User: How does this starting minibinder sit on its target, a MarR family DNA-binding transcriptional regulator?

Target: MPDEMALLVADVFEAAGLLRRSGEAIAATEGQTQARWQLLSVVSEESLTVAQAARRLGIARQGVQRVANDLVREDLAAFRPNPDHRGSPLLALTPHGHLVLDRITVRAADVHRELTADIPAEEIARARALLHRVIEQVHRHEADGRTPPG

Starting binder: MSELYESLMRFLNNTAYDIETMYITDGLFDMIMGELKAAKEFSKVAGLSKEELRLILEEIDRVIKMLKEKVAAQ

This is the structural model for those sequences.
Amino acid sequence: MPDEMALLVADVFEAAGLLRRSGEAIAATEGQTQARWQLLSVVSEESLTVAQAARRLGIARQGVQRVANDLVREDLAAFRPNPDHRGSPLLALTPHGHLVLDRITVRAADVHRELTADIPAEEIARARALLHRVIEQVHRHEADGRTPPG
Amino acid sequence: MSELYESLMRFLNNTAYDIETMYITDGLFDMIMGELKAAKEFSKVAGLSKEELRLILEEIDRVIKMLKEKVAAQ
């Protein structure tokens, strides 16, 4: 018989895929992709080098560079001089990039409201707390010199 | 088939559907590939029966192949 933790892990995989599909659909209504939306969002908080954005997003620098070039080509972002490091320009949103991100953000809020219409906010918060505890326990196992169970 | 098998298979079917219907950017490719590889390693220790594991690993490998072929065709 499978244990409840194994079932939870499988549910996380299924939910992640469905939510990724939802995010792609949201971005597509504004002519974007989820990858472009993620980069727009991360850079909107502060201008970042491609390397910094890649670290925040947890994906390869080369992939972020390609998305950044797409955003620049569409005038949603621009590279600006970096006063701290001349060889590492900062990616910043243009006014048009902010507008597109704002539109995507509004649509995302609407979709999330619809998805959770029958779920009390406290249940969402409890689920987040549970996942945060699991994440912390996995980190603790790594710190104890063991590879997390696969 | 167990509940665990059915859950994992739903994830794989949903992923295959997304691969077939979406344009796969580099970012999306990295996300999907990472999820498939993580699921593959999890499946080996998840408590699936011998036959369930064989079927799941075959499907994961098939979906990985689909992803690579989709990107190559775009």
């Amino acid at each position: 018989m499978p244990d409840e933790m194994a079932l939870l892990v499988a549910d996380v995989f299924e939910a992640a895929g469905l939510l990724r599909r939802s995010g792609e659909a949201i971005a597509a209504t504004e002519g974007q992709t989820q990858a472009r939306w993620q980069l727009l969002s991360v850079v909107s908080e502060e201008s970042l080098t491609v390397a910094q954005a890649a670290r925040r997003l947890g994906i390869a620098r080369q992939g972020v560079q390609r998305v950044a070039n797409d955003l620049v080509r569409e005038d949603l972002a621009a590279f600006r001089p970096n006063p701290d490091h001349r060889g590492s320009p900062l990616l910043a949103l243009t006014p048009h990039g902010h507008l597109v991100l704002d539109r995507i953000t509004v649509r995302a809020a609407d979709v999330h409201r619809e998805l959770t219409a029958d779920i009390p906010a406290e249940e969402i918060a409890r689920a987040r707390a549970l996942l945060h505890r699991v994440i912390e326990q996995v980190h603790r196992h790594e710190a104890d010199g063991r590879t997390p169970p696969g | 088939m167990s509940e665990l098998y059915e859950s994992l298979m739903r994830f794989l079917n949903n992923t295959a559907y997304d691969i077939e219907t979406m344009y796969i950017t580099d970012g999306l490719f990295d996300m999907i590939m990472g999820e498939l590889k993580a699921a593959k390693e999890f499946s080996k220790v998840a408590g699936l029966s011998k036959e369930e594991l064989r079927l799941i690993l075959e499907e994961i490998d098939r979906v990985i192949k689909m992803l690579k072929e989709k990107v190559a065709a775009q």

Model: Every structure and binding effect here is computed, not measured. The binder's first two helices lie along a target helix. Binder Leu4, Leu8, Phe11 and Phe42 cover a nonpolar stretch from target Ala6 to Phe13. Further along, binder Asp18, Glu35 and Asp26 form salt bridges with target Arg20, Arg21 and Arg66.

User: Is binding gained or reduced with Leu4 to Met?

Model: Reduced, by prediction. Leu4 rests against target Ala6 and Leu7, and the mutant cannot be placed confidently. Flexible methionine may fit this patch less snugly than branched leucine.

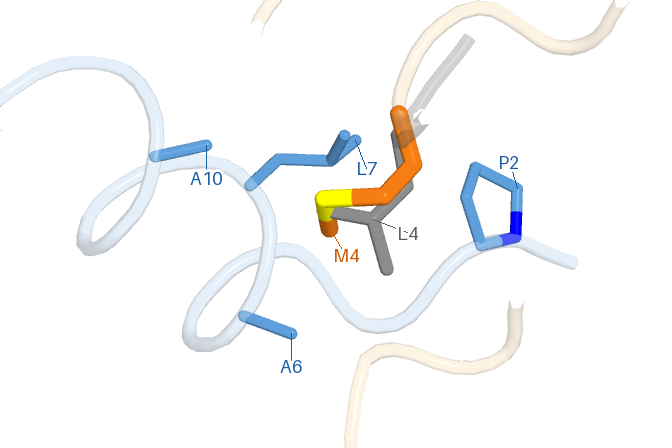
Leu4 to Met near target Ala6 and Leu7, with the old side chain gray, the new one orange and target residues blue. Here and below, any dashes link polar atoms that lie close in one sampled model; the text counts only contacts that most of the models share.

User: How do Arg10 to Trp, Ala38 to Pro and Val45 to Arg together alter the interaction?

Model: The predicted interaction is diminished, with no reliable pose. Tryptophan cannot replace Arg10's salt bridge to target Glu14, and proline may distort helix 2 where Ala38 meets target Phe13. Val45 has no steady contact. The three effects cannot be separated.

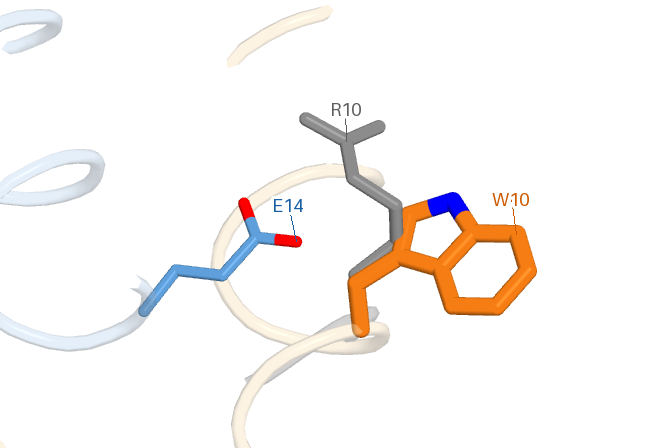
Arg10 to Trp beside target Glu14.

User: Would ordering Met22 to Gln give me a better binder?

Model: Yes, a better one is predicted, so Gln22 stays. Met22, in a loop, lies against target Arg21 and Glu24, while glutamine only grazes them. A polar side chain may suit these charged surroundings better.

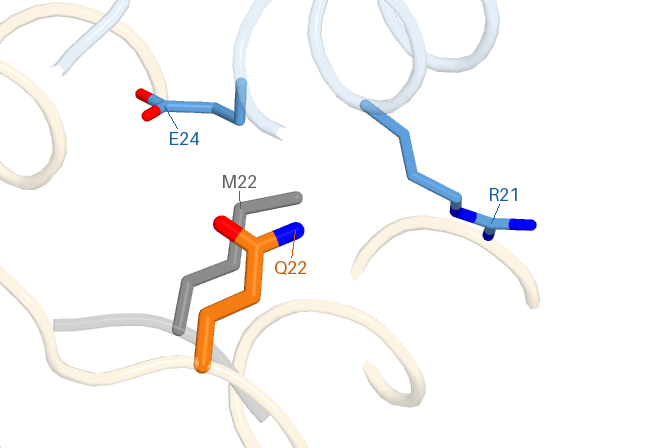
Met22 to Gln beside target Arg21 and Glu24.

User: Is Leu8 to Tyr with Asp18 to Ser better or worse than the best design so far?

Model: Worse in the prediction, with an uncertain placement. Tyrosine adds bulk where Leu8 meets target Ala10, and serine lacks the charge for Asp18's salt bridge to target Arg21. Either could be responsible.

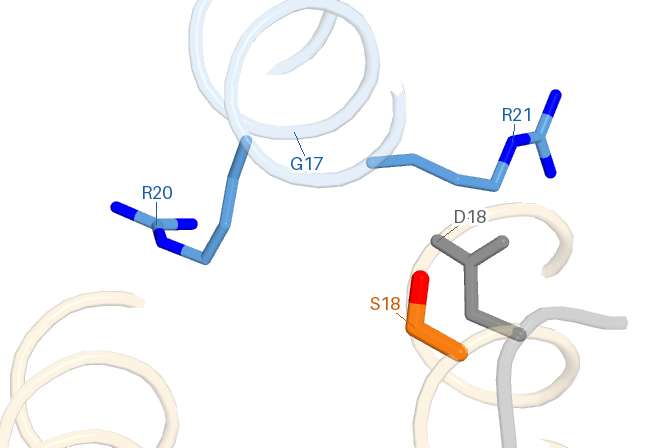
Asp18 to Ser near target Gly17, Arg20 and Arg21.

User: What happens to binding if I introduce Asp26 to Glu and Ala38 to Asn?

Model: Predicted binding increases, and both are kept. Position 26 still pairs with target Arg66, and position 38 still touches target Phe13. Glutamate's longer reach may help, but the unchanged contacts single out neither substitution.

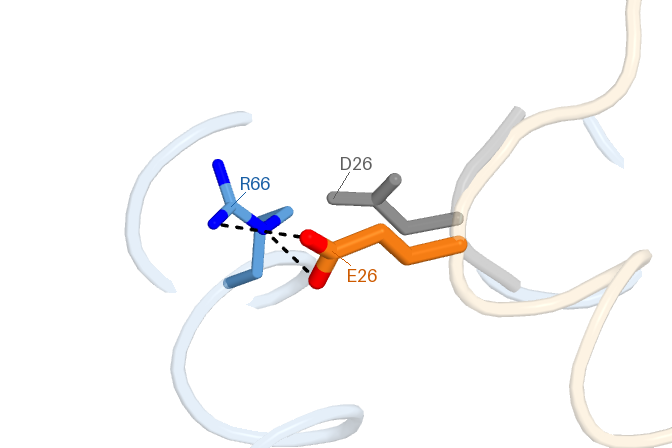
Asp26 to Glu beside target Arg66.

User: Is binding gained or reduced with Lys37 to Glu?

Model: Sharply reduced, as modelled. Neither side chain at this helix 2 position touches the target steadily, so the contacts do not explain the drop.

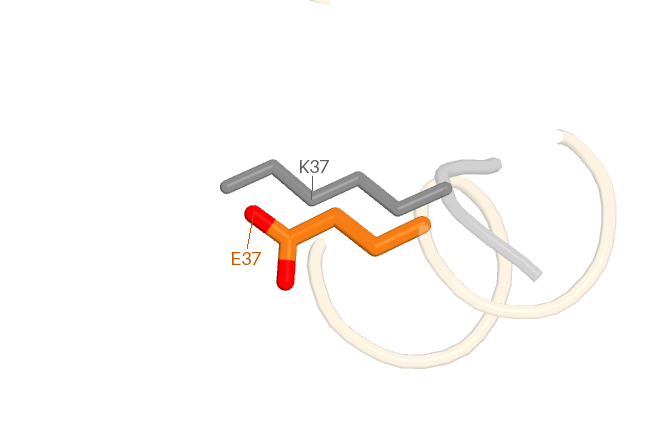
Lys37 to Glu, with no target residue close enough to draw.

User: How does Gly27 to Asp alter the interaction?

Model: The computed interaction is enhanced, making this the best design so far. Glycine has no lasting contact, whereas aspartate reaches target Ala35 and Val67. Binder Asp30 also gains a salt bridge to target Arg66. The substitution may help seat the start of helix 2.

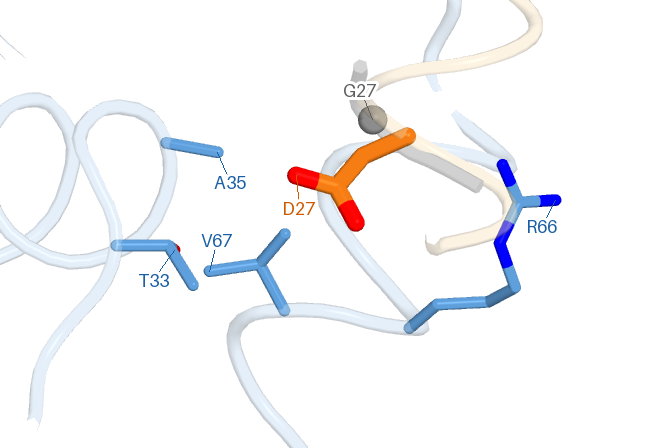
Gly27 to Asp among target Thr33, Ala35, Arg66 and Val67.

User: Would ordering Ser7 to Lys with Met31 to Ala give me a better binder?

Model: Yes, by prediction, and both carry forward. Ser7 only skims the target, while lysine lies along target Leu7 and Ala10 and forms a salt bridge with Asp11. Ala31 gives up most of methionine's contact with target Arg20. The new charge pair is a plausible cause, though it is not isolated.

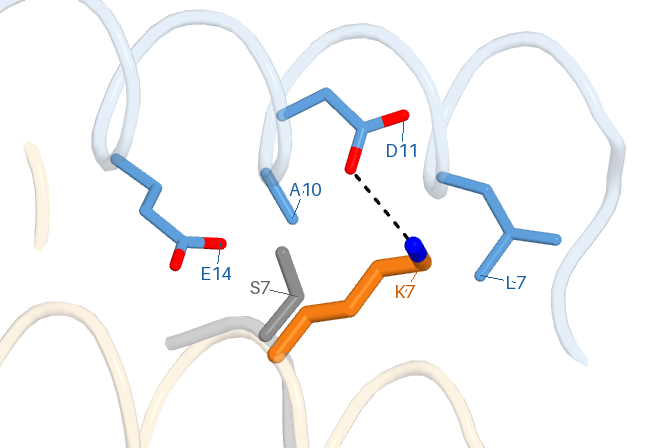
Ser7 to Lys near target Leu7, Ala10, Asp11 and Glu14.

User: Do Glu3 to Gly, Glu26 to Trp and Ala39 to Trp leave binding better or worse?

Model: Far worse in the model, which finds no dependable pose. Glycine removes the side chain touching target Leu7, Trp26 cannot form a salt bridge with target Arg66, and Trp39 may crowd target Phe13, where alanine fits. Any of these could contribute.

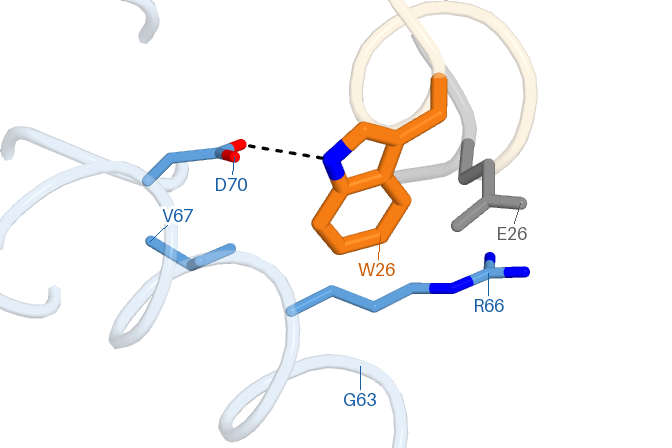
Glu26 to Trp near target Gly63, Arg66, Val67 and Asp70.

User: What happens if I introduce Phe42 to Thr?

Model: Predicted binding decreases greatly. Phe42 spans target Ala6, Val9 and Phe13, but threonine reaches only Phe13. Binder Asp18 also loses its salt bridge to target Arg20. The large ring probably fills space that a small polar side chain leaves open.

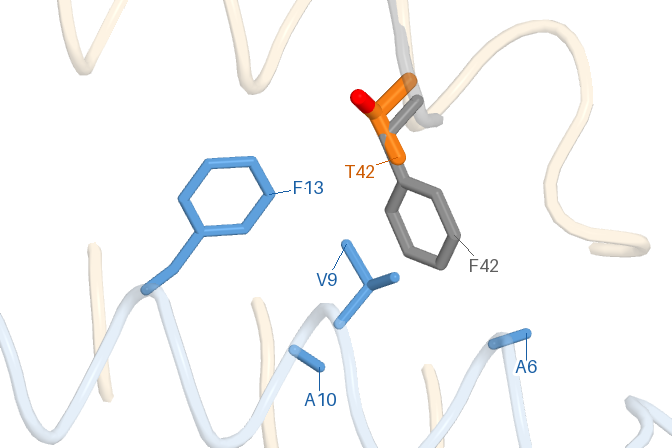
Phe42 to Thr facing target Ala6, Val9, Ala10 and Phe13.

User: Is binding gained or reduced with Glu3 to Ser, Glu26 to His and Phe42 to Leu?

Model: Greatly reduced, the prediction says. Ser3 hardly reaches target Leu7, and His26 touches target Arg66 without the salt bridge. Leu42, like threonine, keeps only target Phe13. Being nonpolar may not suffice there, though the other substitutions cloud that inference.

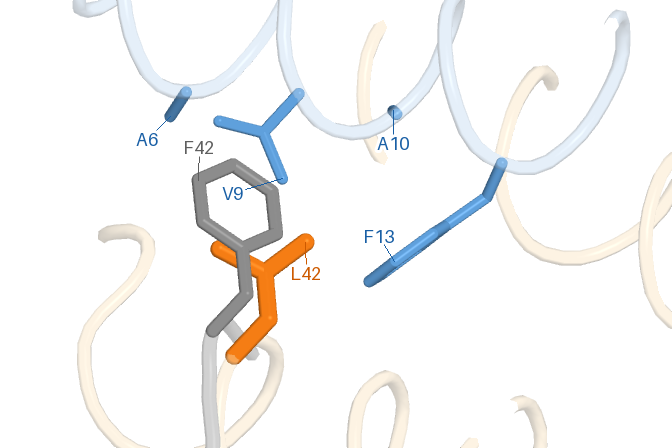
Phe42 to Leu facing target Ala6, Val9, Ala10 and Phe13.

User: How do Asn14 to Tyr and Glu35 to Lys alter the interaction?

Model: The modelled interaction is severely diminished, and the pose is doubtful. Asn14 makes a backbone hydrogen bond with target Arg21, which a bulky ring could disturb. Lys35 puts positive charge where glutamate pairs with target Arg20, so repulsion is plausible too.

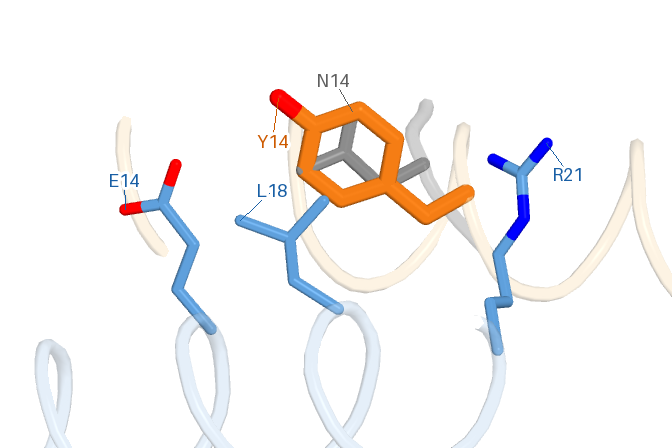
Asn14 to Tyr near target Glu14, Leu18 and Arg21.

User: Would ordering Leu8 to Tyr with Gln22 to Asn give me a better binder?

Model: No, a much worse one is predicted. Tyr8 touches target Phe13 as well as Ala10, but binder Phe42 loses target Ala6. The shorter Asn22 loses glutamine's faint contacts with target Arg21 and Glu24. Both Tyr8 mutants fare worse, which suggests crowding, although neither tests it alone.

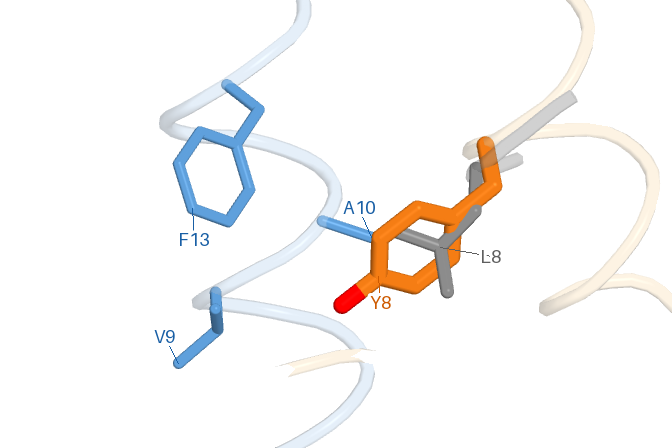
Leu8 to Tyr near target Val9, Ala10 and Phe13.

User: Is Asp27 to Ala better or worse than the best design so far?

Model: Neither; predicted binding looks about equal, and Asp27 stays. In the current design it touches target Ala35 and pairs with Arg66. Alanine only brushes Ala35, and the bridges from binder Asp18 to target Arg20 and binder Asp30 to target Arg66 also vanish. Those losses cost surprisingly little. Aspartate's advantage over glycine may therefore come from steadying the helix rather than from its charge.

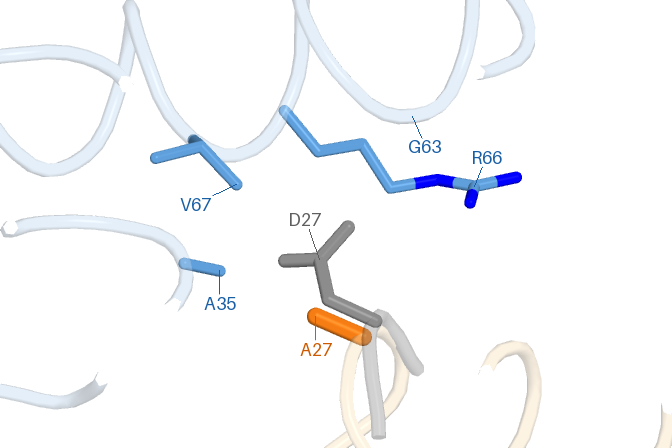
Asp27 to Ala near target Ala35, Gly63, Arg66 and Val67.

User: What happens if I introduce Lys37 to Glu, Lys50 to Glu and Ile64 to Met?

Model: Predicted binding increases, and all three are kept. None has a steady target contact before or after, so the contacts offer no explanation. Lys37 to Glu alone is strongly unfavorable in an earlier design, so its effect apparently depends on the surrounding sequence, or the two helix 3 substitutions outweigh it.

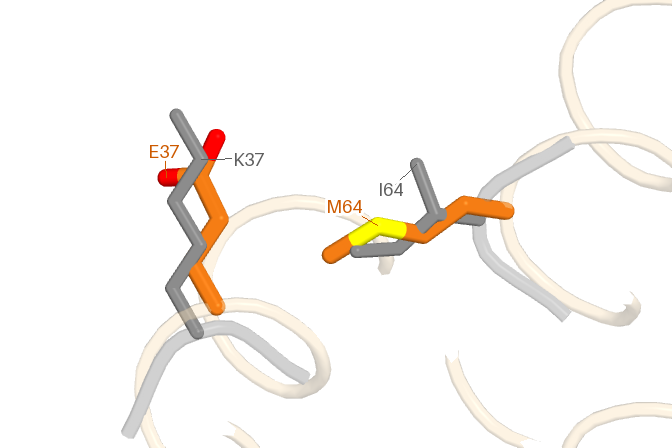
Lys37 to Glu and Ile64 to Met, with no target residue near enough to show.

User: Is binding gained or reduced with Leu4 to Ile, Leu8 to Ser and Phe11 to Trp?

Model: Heavily reduced, as computed. Ile4 retains target Ala6 and Leu7. Trp11 retains target Phe13 and Glu14 and adds a hydrogen bond to Phe13's backbone. However, Ser8 loses target Ala10, and binder Asp18's bridge to target Arg20 disappears. A gap in the nonpolar packing is one possible cause.

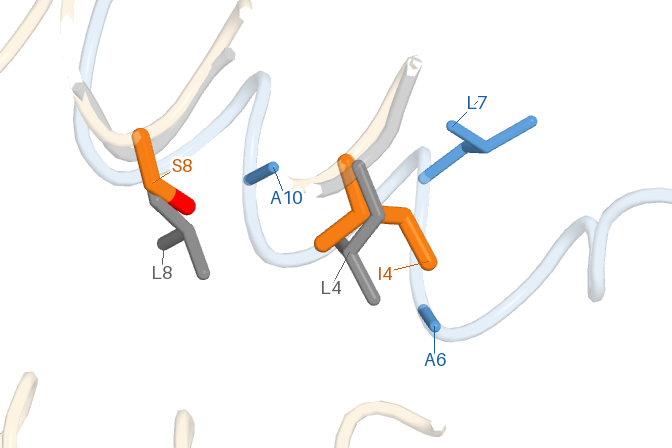
Leu4 to Ile and Leu8 to Ser near target Ala6, Leu7 and Ala10.

User: Which design is best overall?

Model: The one combining Lys7, Gln22, Glu26, Asp27, Ala31, Glu37, Asn38, Glu50 and Met64. It is predicted to bind far better than the start, with a confidently modelled interface.

Final binder: MSELYEKLMRFLNNTAYDIETQYITEDLFDAIMGELENAKEFSKVAGLSEEELRLILEEIDRVMKMLKEKVAAQ

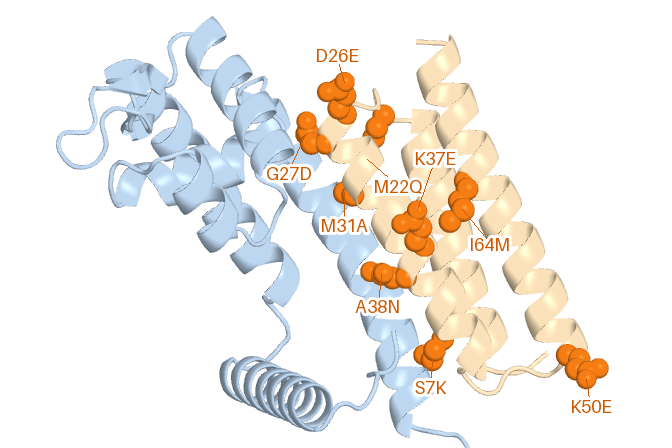
The final complex, with the target pale blue, the binder pale orange and side chains that differ from the start as orange spheres.

User: What does this target want from a binder?

Model: The predictions favor close nonpolar packing over target Ala6 to Phe13, supplied by binder Leu4, Leu8, Phe11, a small Ala39 and, most clearly, the ring of Phe42.

Around that patch they favor complementary charge: binder Lys7 and Arg10 against target Asp11 and Glu14, binder Asp18 and Glu35 against target Arg20 and Arg21, and binder Glu26 and Asp30 against target Arg66. Binder Asn14 adds a hydrogen bond to target Arg21. Glutamine is preferred to methionine at binder position 22, and aspartate or alanine serves at 27.

They disfavor methionine at binder position 4 and shrinking Phe42. On less direct evidence from combined substitutions, they also argue against resizing Leu8, putting bulky rings at 10, 14, 26 or 39, placing proline within helix 2, and removing or reversing the acidic charges at 18, 26 and 35.